# A minibinder against a heme-binding protein

The target is a heme-binding protein from Actinomycetota.

Target sequence: MTEEQPYDVVGEYPGFELRWYPEHVVAETRVTGSFQGAGNASFRRLVGYIGGRNTQSRKVAMTAPVLQEAEPEVGHYVVSFVMPDSFELDAAPAPTDGEVRLRAVPDQTAAALKFSGRWSQARYDEHAQRLLAAVEGAGLDLDGPLRFARFDPPWTPWFLRHNEVVVPVVPPAA

Starting binder sequence: LLHHLGRGGRRRMVRRMLRYIKEWYEEVKEDYKIQKKIFKGDPYGVEPLQRKLKAIEEIKILIKITKKILKKL

Computed backbone of the complex, before any changes:
């Protein structure tokens, strides 16, 4: 039903799946607040963009996942919608909300760990630490910040949710 | 799994399911309350808020059905 961000599985490791994510576009916004509350203001802005709050009043399909990254300053987050695979930045309608920015993300190799449950700081921290330990144990170097990926709408019961923690890594040597 | 449980076991499992569904219902209602305030007056909130209302009504029906099943066990 909802388009998911594409990737190739390039390896299976203890504690994570190694993936290659092709180049894509995100619509992103910066917010402040608690980990769980970061989604509230960001959701209105990003839903507005895909609903037509842009220079062409153009609707863009919703995808999965919604991404959340902590910034270095505590309580600061970047929340992103991944644009559909067919979305071209060059032809994209510009956001009319000054808090929304489109950004091209280059292809990347990343380690991903799936988990279920509520979108809490505690559950995120637990799985993020597991992922980082597993990446270190595999001898891979980090190549960017961790992100939290939410694949379900908030009305999906927590025990059925598909959540991921994802971290870019330097590709392993051949 | 239900056919591997006795009547008491099935009743306990359905009661636990009902507790989870009610908790889920309250969480979706709280999310709706927050989002309704955030989207106040925003025309782009109409569709997302309607989807949340539909989810709330569907969970309410599920609670009613689950209570009927529990009563029969």
């Amino acid at each position: 039903m909802t388009e998911e961000q594409p990737y190739d599985v390039v390896g299976e490791y203890p504690g994570f799946e190694l993936r290659w994510y092709p180049e894509h576009v995100v619509a992103e916004t910066r917010v402040t607040g608690s980990f769980q509350g970061a989604g509230n203001a960001s959701f209105r802005r990003l839903v507005g963009y895909i609903g037509g709050r842009n220079t062409q009043s153009r609707k863009v399909a919703m995808t999965a996942p919604v991404l959340q990254e902590a910034e270095p300053e505590v309580g600061h987050y970047v929340v992103s919608f991944v644009m559909p695979d067919s979305f071209e930045l060059d032809a994209a309608p510009a956001p009319t909300d000054g808090e929304v920015r489109l950004r091209a993300v280059p292809d990347q190799t990343a380690a991903a760990l799936k988990f279920s449950g509520r979108w809490s700081q505690a559950r995120y921290d637990e799985h993020a630490q597991r992922l980082l330990a597993a990446v270190e144990g595999a001898g891979l170097d980090l190549d960017g910040p961790l992100r939290f990926a939410r694949f379900d709408p908030p009305w999906t019961p927590w025990f059925l949710r598909h959540n991921e923690v994802v971290v870019p890594v330097v590709p392993p040597a051949a | 799994l239900l056919h591997h449980l006795g009547r008491g076991g099935r009743r306990r499992m359905v009661r636990r399911m009902l507790r989870y569904i009610k908790e889920w219902y309250e969480e979706v209602k709280e999310d709706y309350k927050i989002q309704k305030k955030i989207f106040k007056g925003d025309p782009y909130g109409v569709e997302p808020l309607q989807r949340k209302l539909k989810a709330i009504e569907e969970i309410k029906i599920l609670i009613k059905i689950t209570k009927k099943i529990l009563k029969k066990l």

All structures and binding outcomes here are a model's predictions; none has been measured.

## Around the target's N40 and W155

The first design, D31R/Y44I/K52H, comes out behind the starting sequence in the prediction. Binder R31 gains a hydrogen bond to the target's N40, and H52 still rests on target W155. However, I44 loses the tyrosine's hydrogen bond to the target's G52 backbone. A flat ring may suit this glycine-rich surface better, though any of the mutations could be responsible.

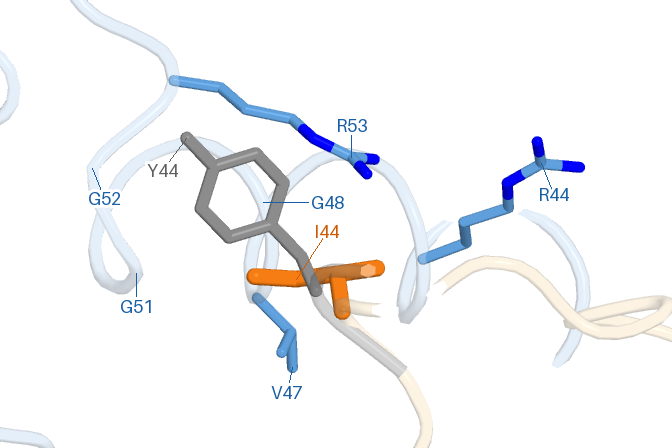
Y44I beside target V47, G48, G51, G52 and R53, with the old side chain gray, the new one orange and target residues blue. Throughout, dashed lines are the polar contacts of just the one model drawn; the text follows the consensus of the predictions, so the two can differ.

With D31I/Q35W, the binder is less likely to bind, by the model. Its I31 touches target P154 as the aspartate did, while W35 trades a hydrogen bond to target N40 for packing against F43, P154 and W155. Binder Y44 also loses its hydrogen bond. The added nonpolar contact may not repay these polar losses.

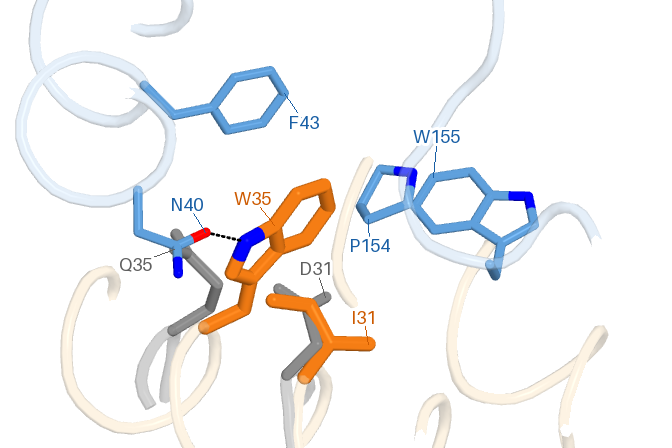
Q35W and D31I with target N40, F43, P154 and W155.

E23N/V28I/Q35M is expected to be a far weaker binder. The model cannot place it reliably, so its contacts are unknown. In the parent sequence, E23 pairs with target R118, V28 touches target W155 and Q35 hydrogen-bonds to target N40; disturbing them together may be too much.

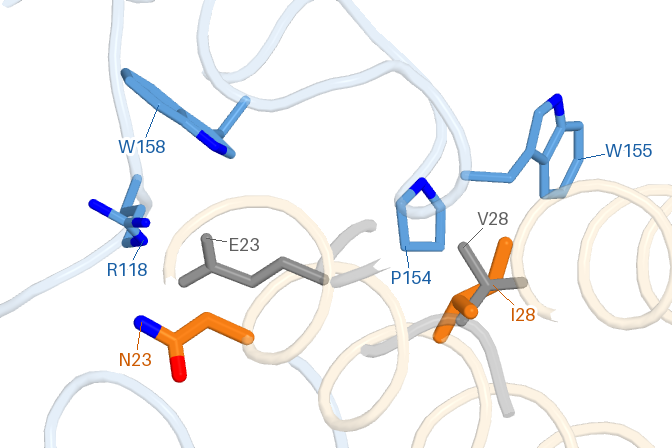
V28I and E23N with target R118, P154, W155 and W158.

K52Y comes out ahead in the prediction and gives the new parent sequence. The lysine touched only W155 on the target, whereas the tyrosine also reaches P154. Nearby, binder P48 now meets target F43, and binder D31 leaves P154. A broad aromatic ring probably covers the exposed proline and tryptophan better than a flexible, charged chain.

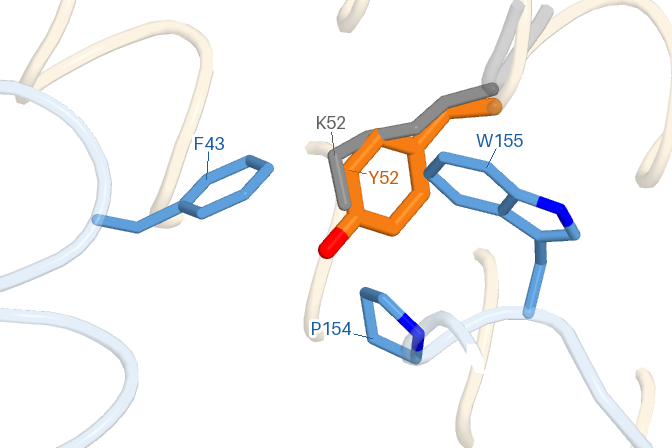
K52Y with target F43, P154 and W155.

## Along the target's F43, R44 and V47

E23I/I38V/R51W leaves predicted binding about level, and the parent sequence stays. Binder I23 gives up the salt bridge to target R118 and touches W158. Binder V38 leaves target N40 but still lies against R44, adding a hydrogen bond through its own backbone, while binder W51 reaches target M62 as well as W155. Gains and losses may cancel.

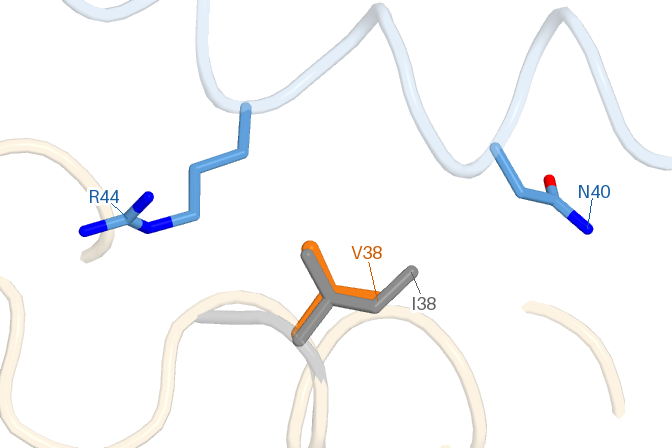
I38V with target N40 and R44.

By the model, I38Q is less likely to bind. Binder Q38 makes the same kind of backbone hydrogen bond to target R44, but the isoleucine's packing against N40 and R44 disappears. Since valine kept the packing on R44, this position seems to need a nonpolar side chain against the arginine's hydrocarbon stem.

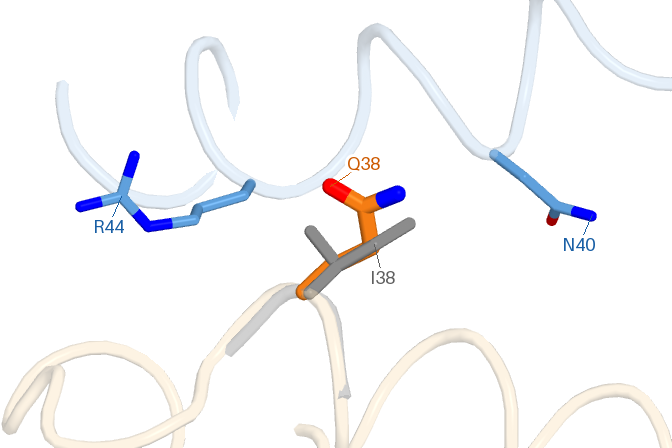
I38Q with target N40 and R44.

F39K falls far behind in the prediction. The binder's phenylalanine lay across target F43, R44 and V47; the lysine touches only R44, putting like charges together. Neighbors shift too: binder I38 slips off target R44, and binder Y44 loses its hydrogen bond. The ring appears to anchor this part of the interface.

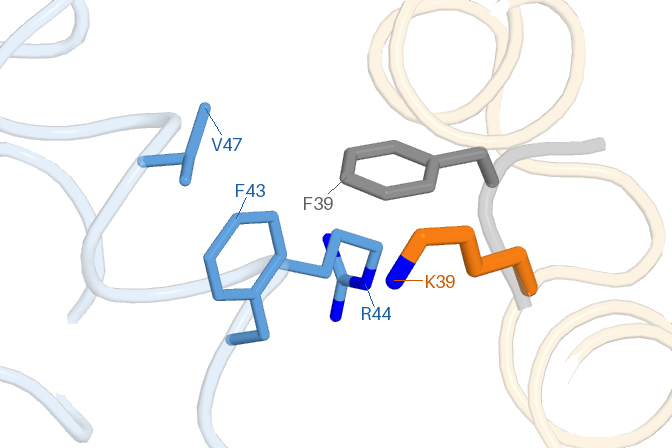
F39K with target F43, R44 and V47.

The model expects a weaker binder from F39I. Like lysine, the isoleucine reaches only target R44, although binder P48 picks up target V47. The drop is smaller than with lysine, suggesting that nonpolar character helps but that spanning the patch takes a larger side chain such as phenylalanine.

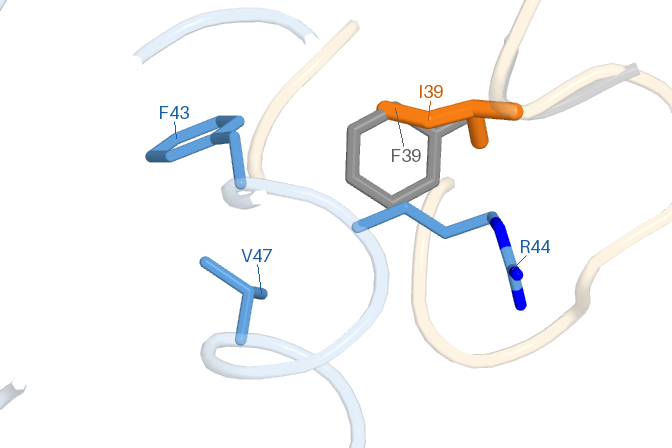
F39I with target F43, R44 and V47.

## The rim of the interface and beyond

R19K makes no real difference to predicted binding and is not kept. Neither side chain at this spot on the binder's first helix holds a steady contact with the target, and the charge is unchanged.

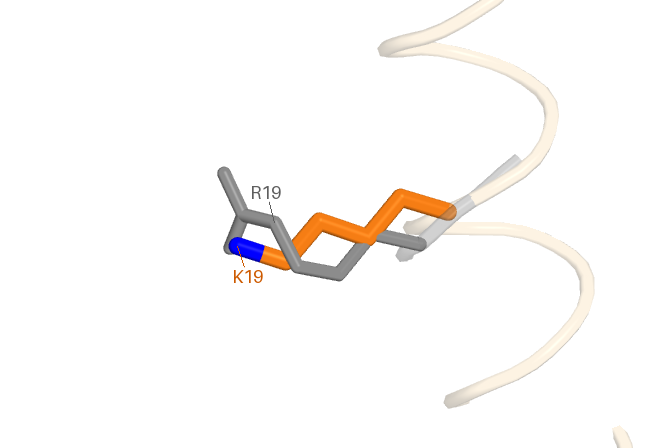
R19K, with no target residue near enough to draw.

Y20W/E47P/P48I is more likely to bind, by the model, and becomes the parent sequence. Binder W20 sets a larger ring against target W158 and F159, which the tyrosine also touched. On the second helix, I48 extends the proline's contact with target F43 to V47, while position 47 stays off the target. Binder I34 loses touch with target N40. Better nonpolar coverage is a plausible explanation, but no mutation can be credited alone.

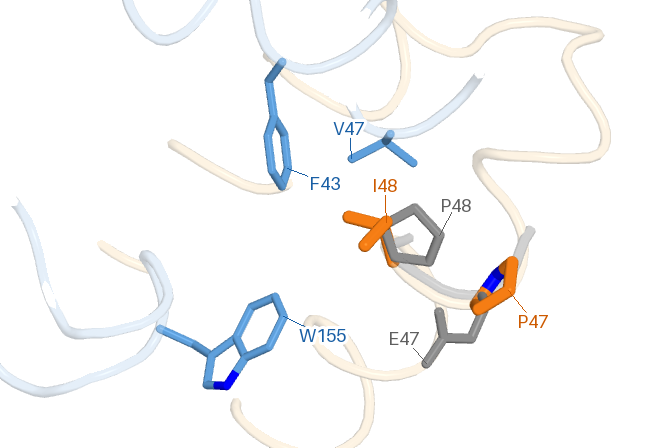
P48I and E47P with target F43, V47 and W155.

The prediction for Y25L/Q50K/K68E is about even with the parent sequence, which stays. None of these binder positions engages the target steadily, before or after, which may be why even a charge reversal passes unnoticed.

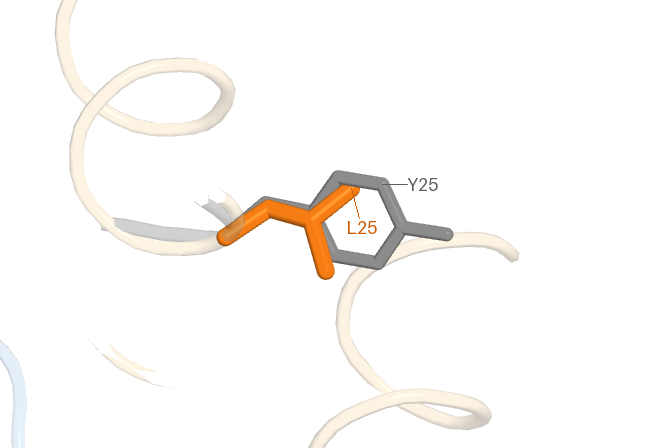
Y25L, with no target residue in range.

L1S/R10Q/Q50K is expected to bind about as well as the parent sequence and is set aside. These mutations, at the binder's N-terminus and on both helices, neither make nor break a lasting target contact.

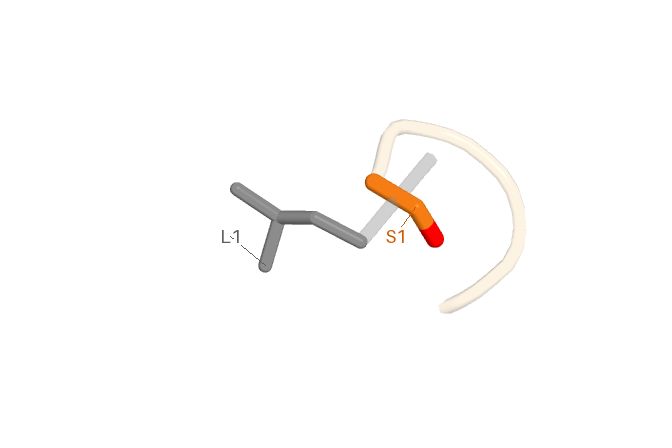
L1S, shown without target residues because none is close.

With M17L/K71R, predicted binding is essentially unchanged, so neither mutation is carried forward here. Both are conservative, and neither binder position has a stable contact with the target in either form.

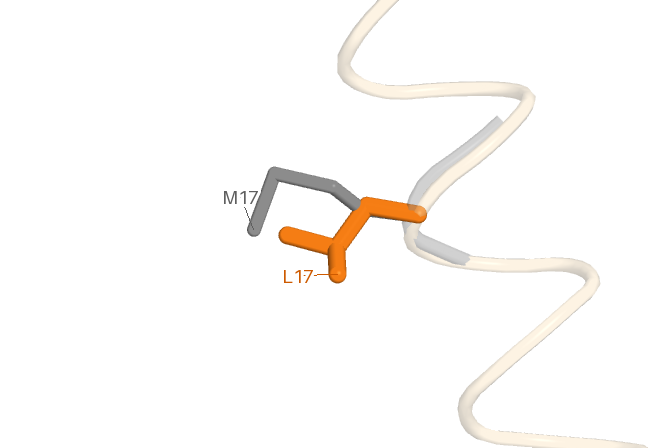
M17L, with no target residue close enough to show.

R10Q/K72S also comes out level in the prediction and is not adopted. It removes positive charges near the binder's two ends, where neither old nor new side chains settle against the target.

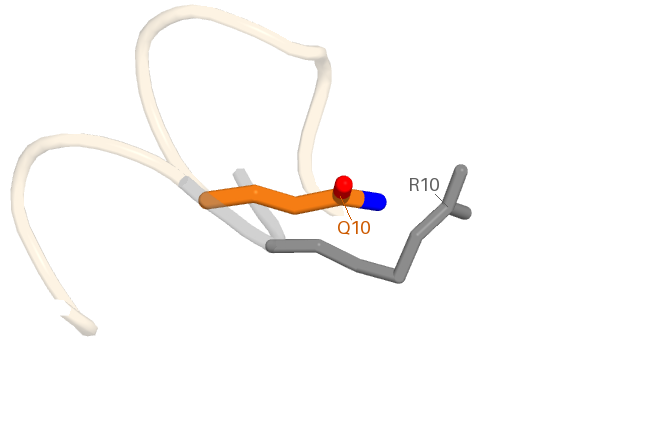
R10Q, with no target residue nearby to draw.

M17L/I59T is expected to be a stronger binder and is the next parent sequence. Binder L17 only grazes target F159, and position 59 remains out of contact. Around target W155, binder W24 trades a backbone hydrogen bond for packing and I48 moves in, while V28 and A55 fall away. These contacts do not clearly explain the gain. M17L made no difference alongside K71R, so I59T or the pairing may matter, perhaps by adjusting how the helices sit.

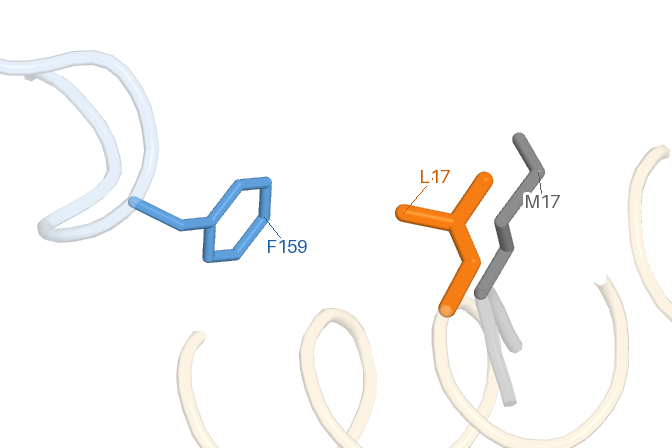
M17L with target F159.

## Facing the target's F159, R53 and W155

W20L/D42W/R51V is far less likely to bind, by the model. Binder L20 still touches target W158 and F159, and V51 still touches target W155, though both side chains are smaller. In the binder's loop, W42 lies against target R44, G48 and R53 but cannot form the aspartate's salt bridges to R44 and R53. Losing that charge pairing is a likely cause, though the other mutations may contribute.

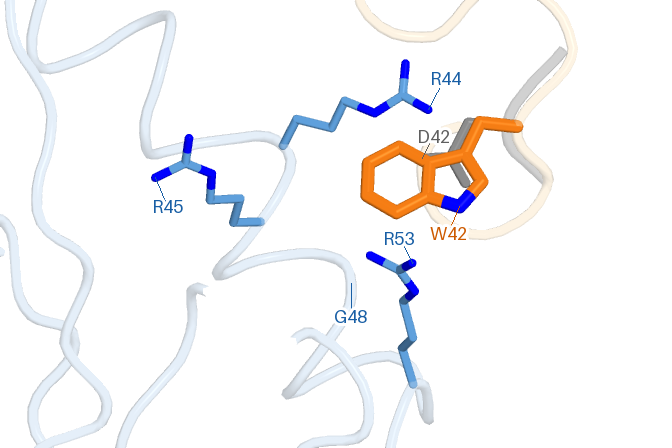
D42W with target R44, R45, G48 and R53.

R51K comes out even in the prediction, leaving the parent sequence in place. The binder's lysine rests on target W155 as the arginine did, suggesting that either long side chain can lie along the ring.

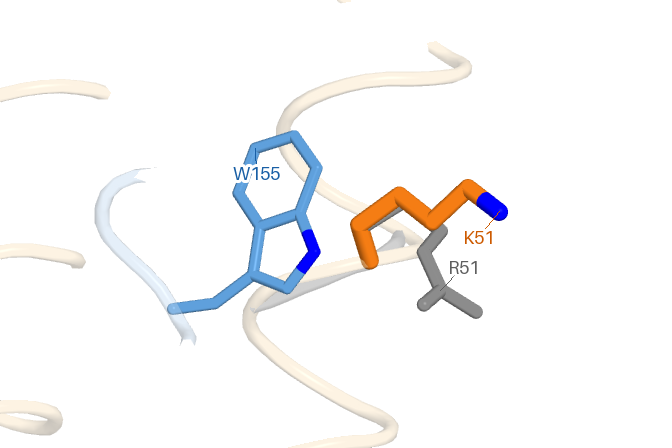
R51K with target W155.

## What the predictions favor

The best design carries M17L/Y20W/E47P/P48I/K52Y/I59T. It comes out far ahead of the starting sequence in the prediction, with a confidently modelled interface.

Final binder sequence: LLHHLGRGGRRRMVRRLLRWIKEWYEEVKEDYKIQKKIFKGDPYGVPILQRYLKAIEETKILIKITKKILKKL

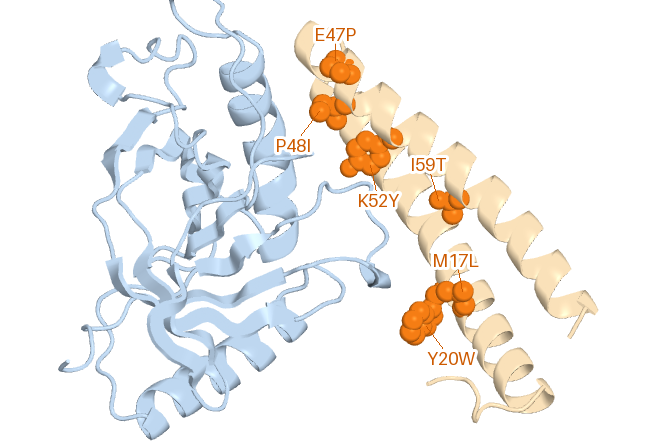
The whole final complex, with the target pale blue, the binder pale orange and side chains that differ from the start as orange spheres.

The predictions favor large nonpolar side chains over two target patches. On the stretch from target P154 to F159, the binder places aromatic rings at 20, 24 and 52, with arginine or lysine at 51. On the target helix bearing F43, R44 and V47, they favor phenylalanine at binder position 39, flanked by branched nonpolar residues at 38 and 48. Single mutations directly support F39, I38 and Y52; the case for the others is less direct.

Around these patches, the favored binder keeps D42 between target R44 and R53, Q35 hydrogen-bonded to target N40, and Y44 on the target's glycine-rich surface. Its E23 and E27 pair with target R118, although one design loses the E23 bridge at no net predicted cost. Most mutations away from the interface matter little to the model, with position 59 a possible exception. The predictions argue against a smaller or positively charged side chain at binder position 39, a polar one at 38 and, more tentatively, trading the polar contacts at 35 and 42 for bulk.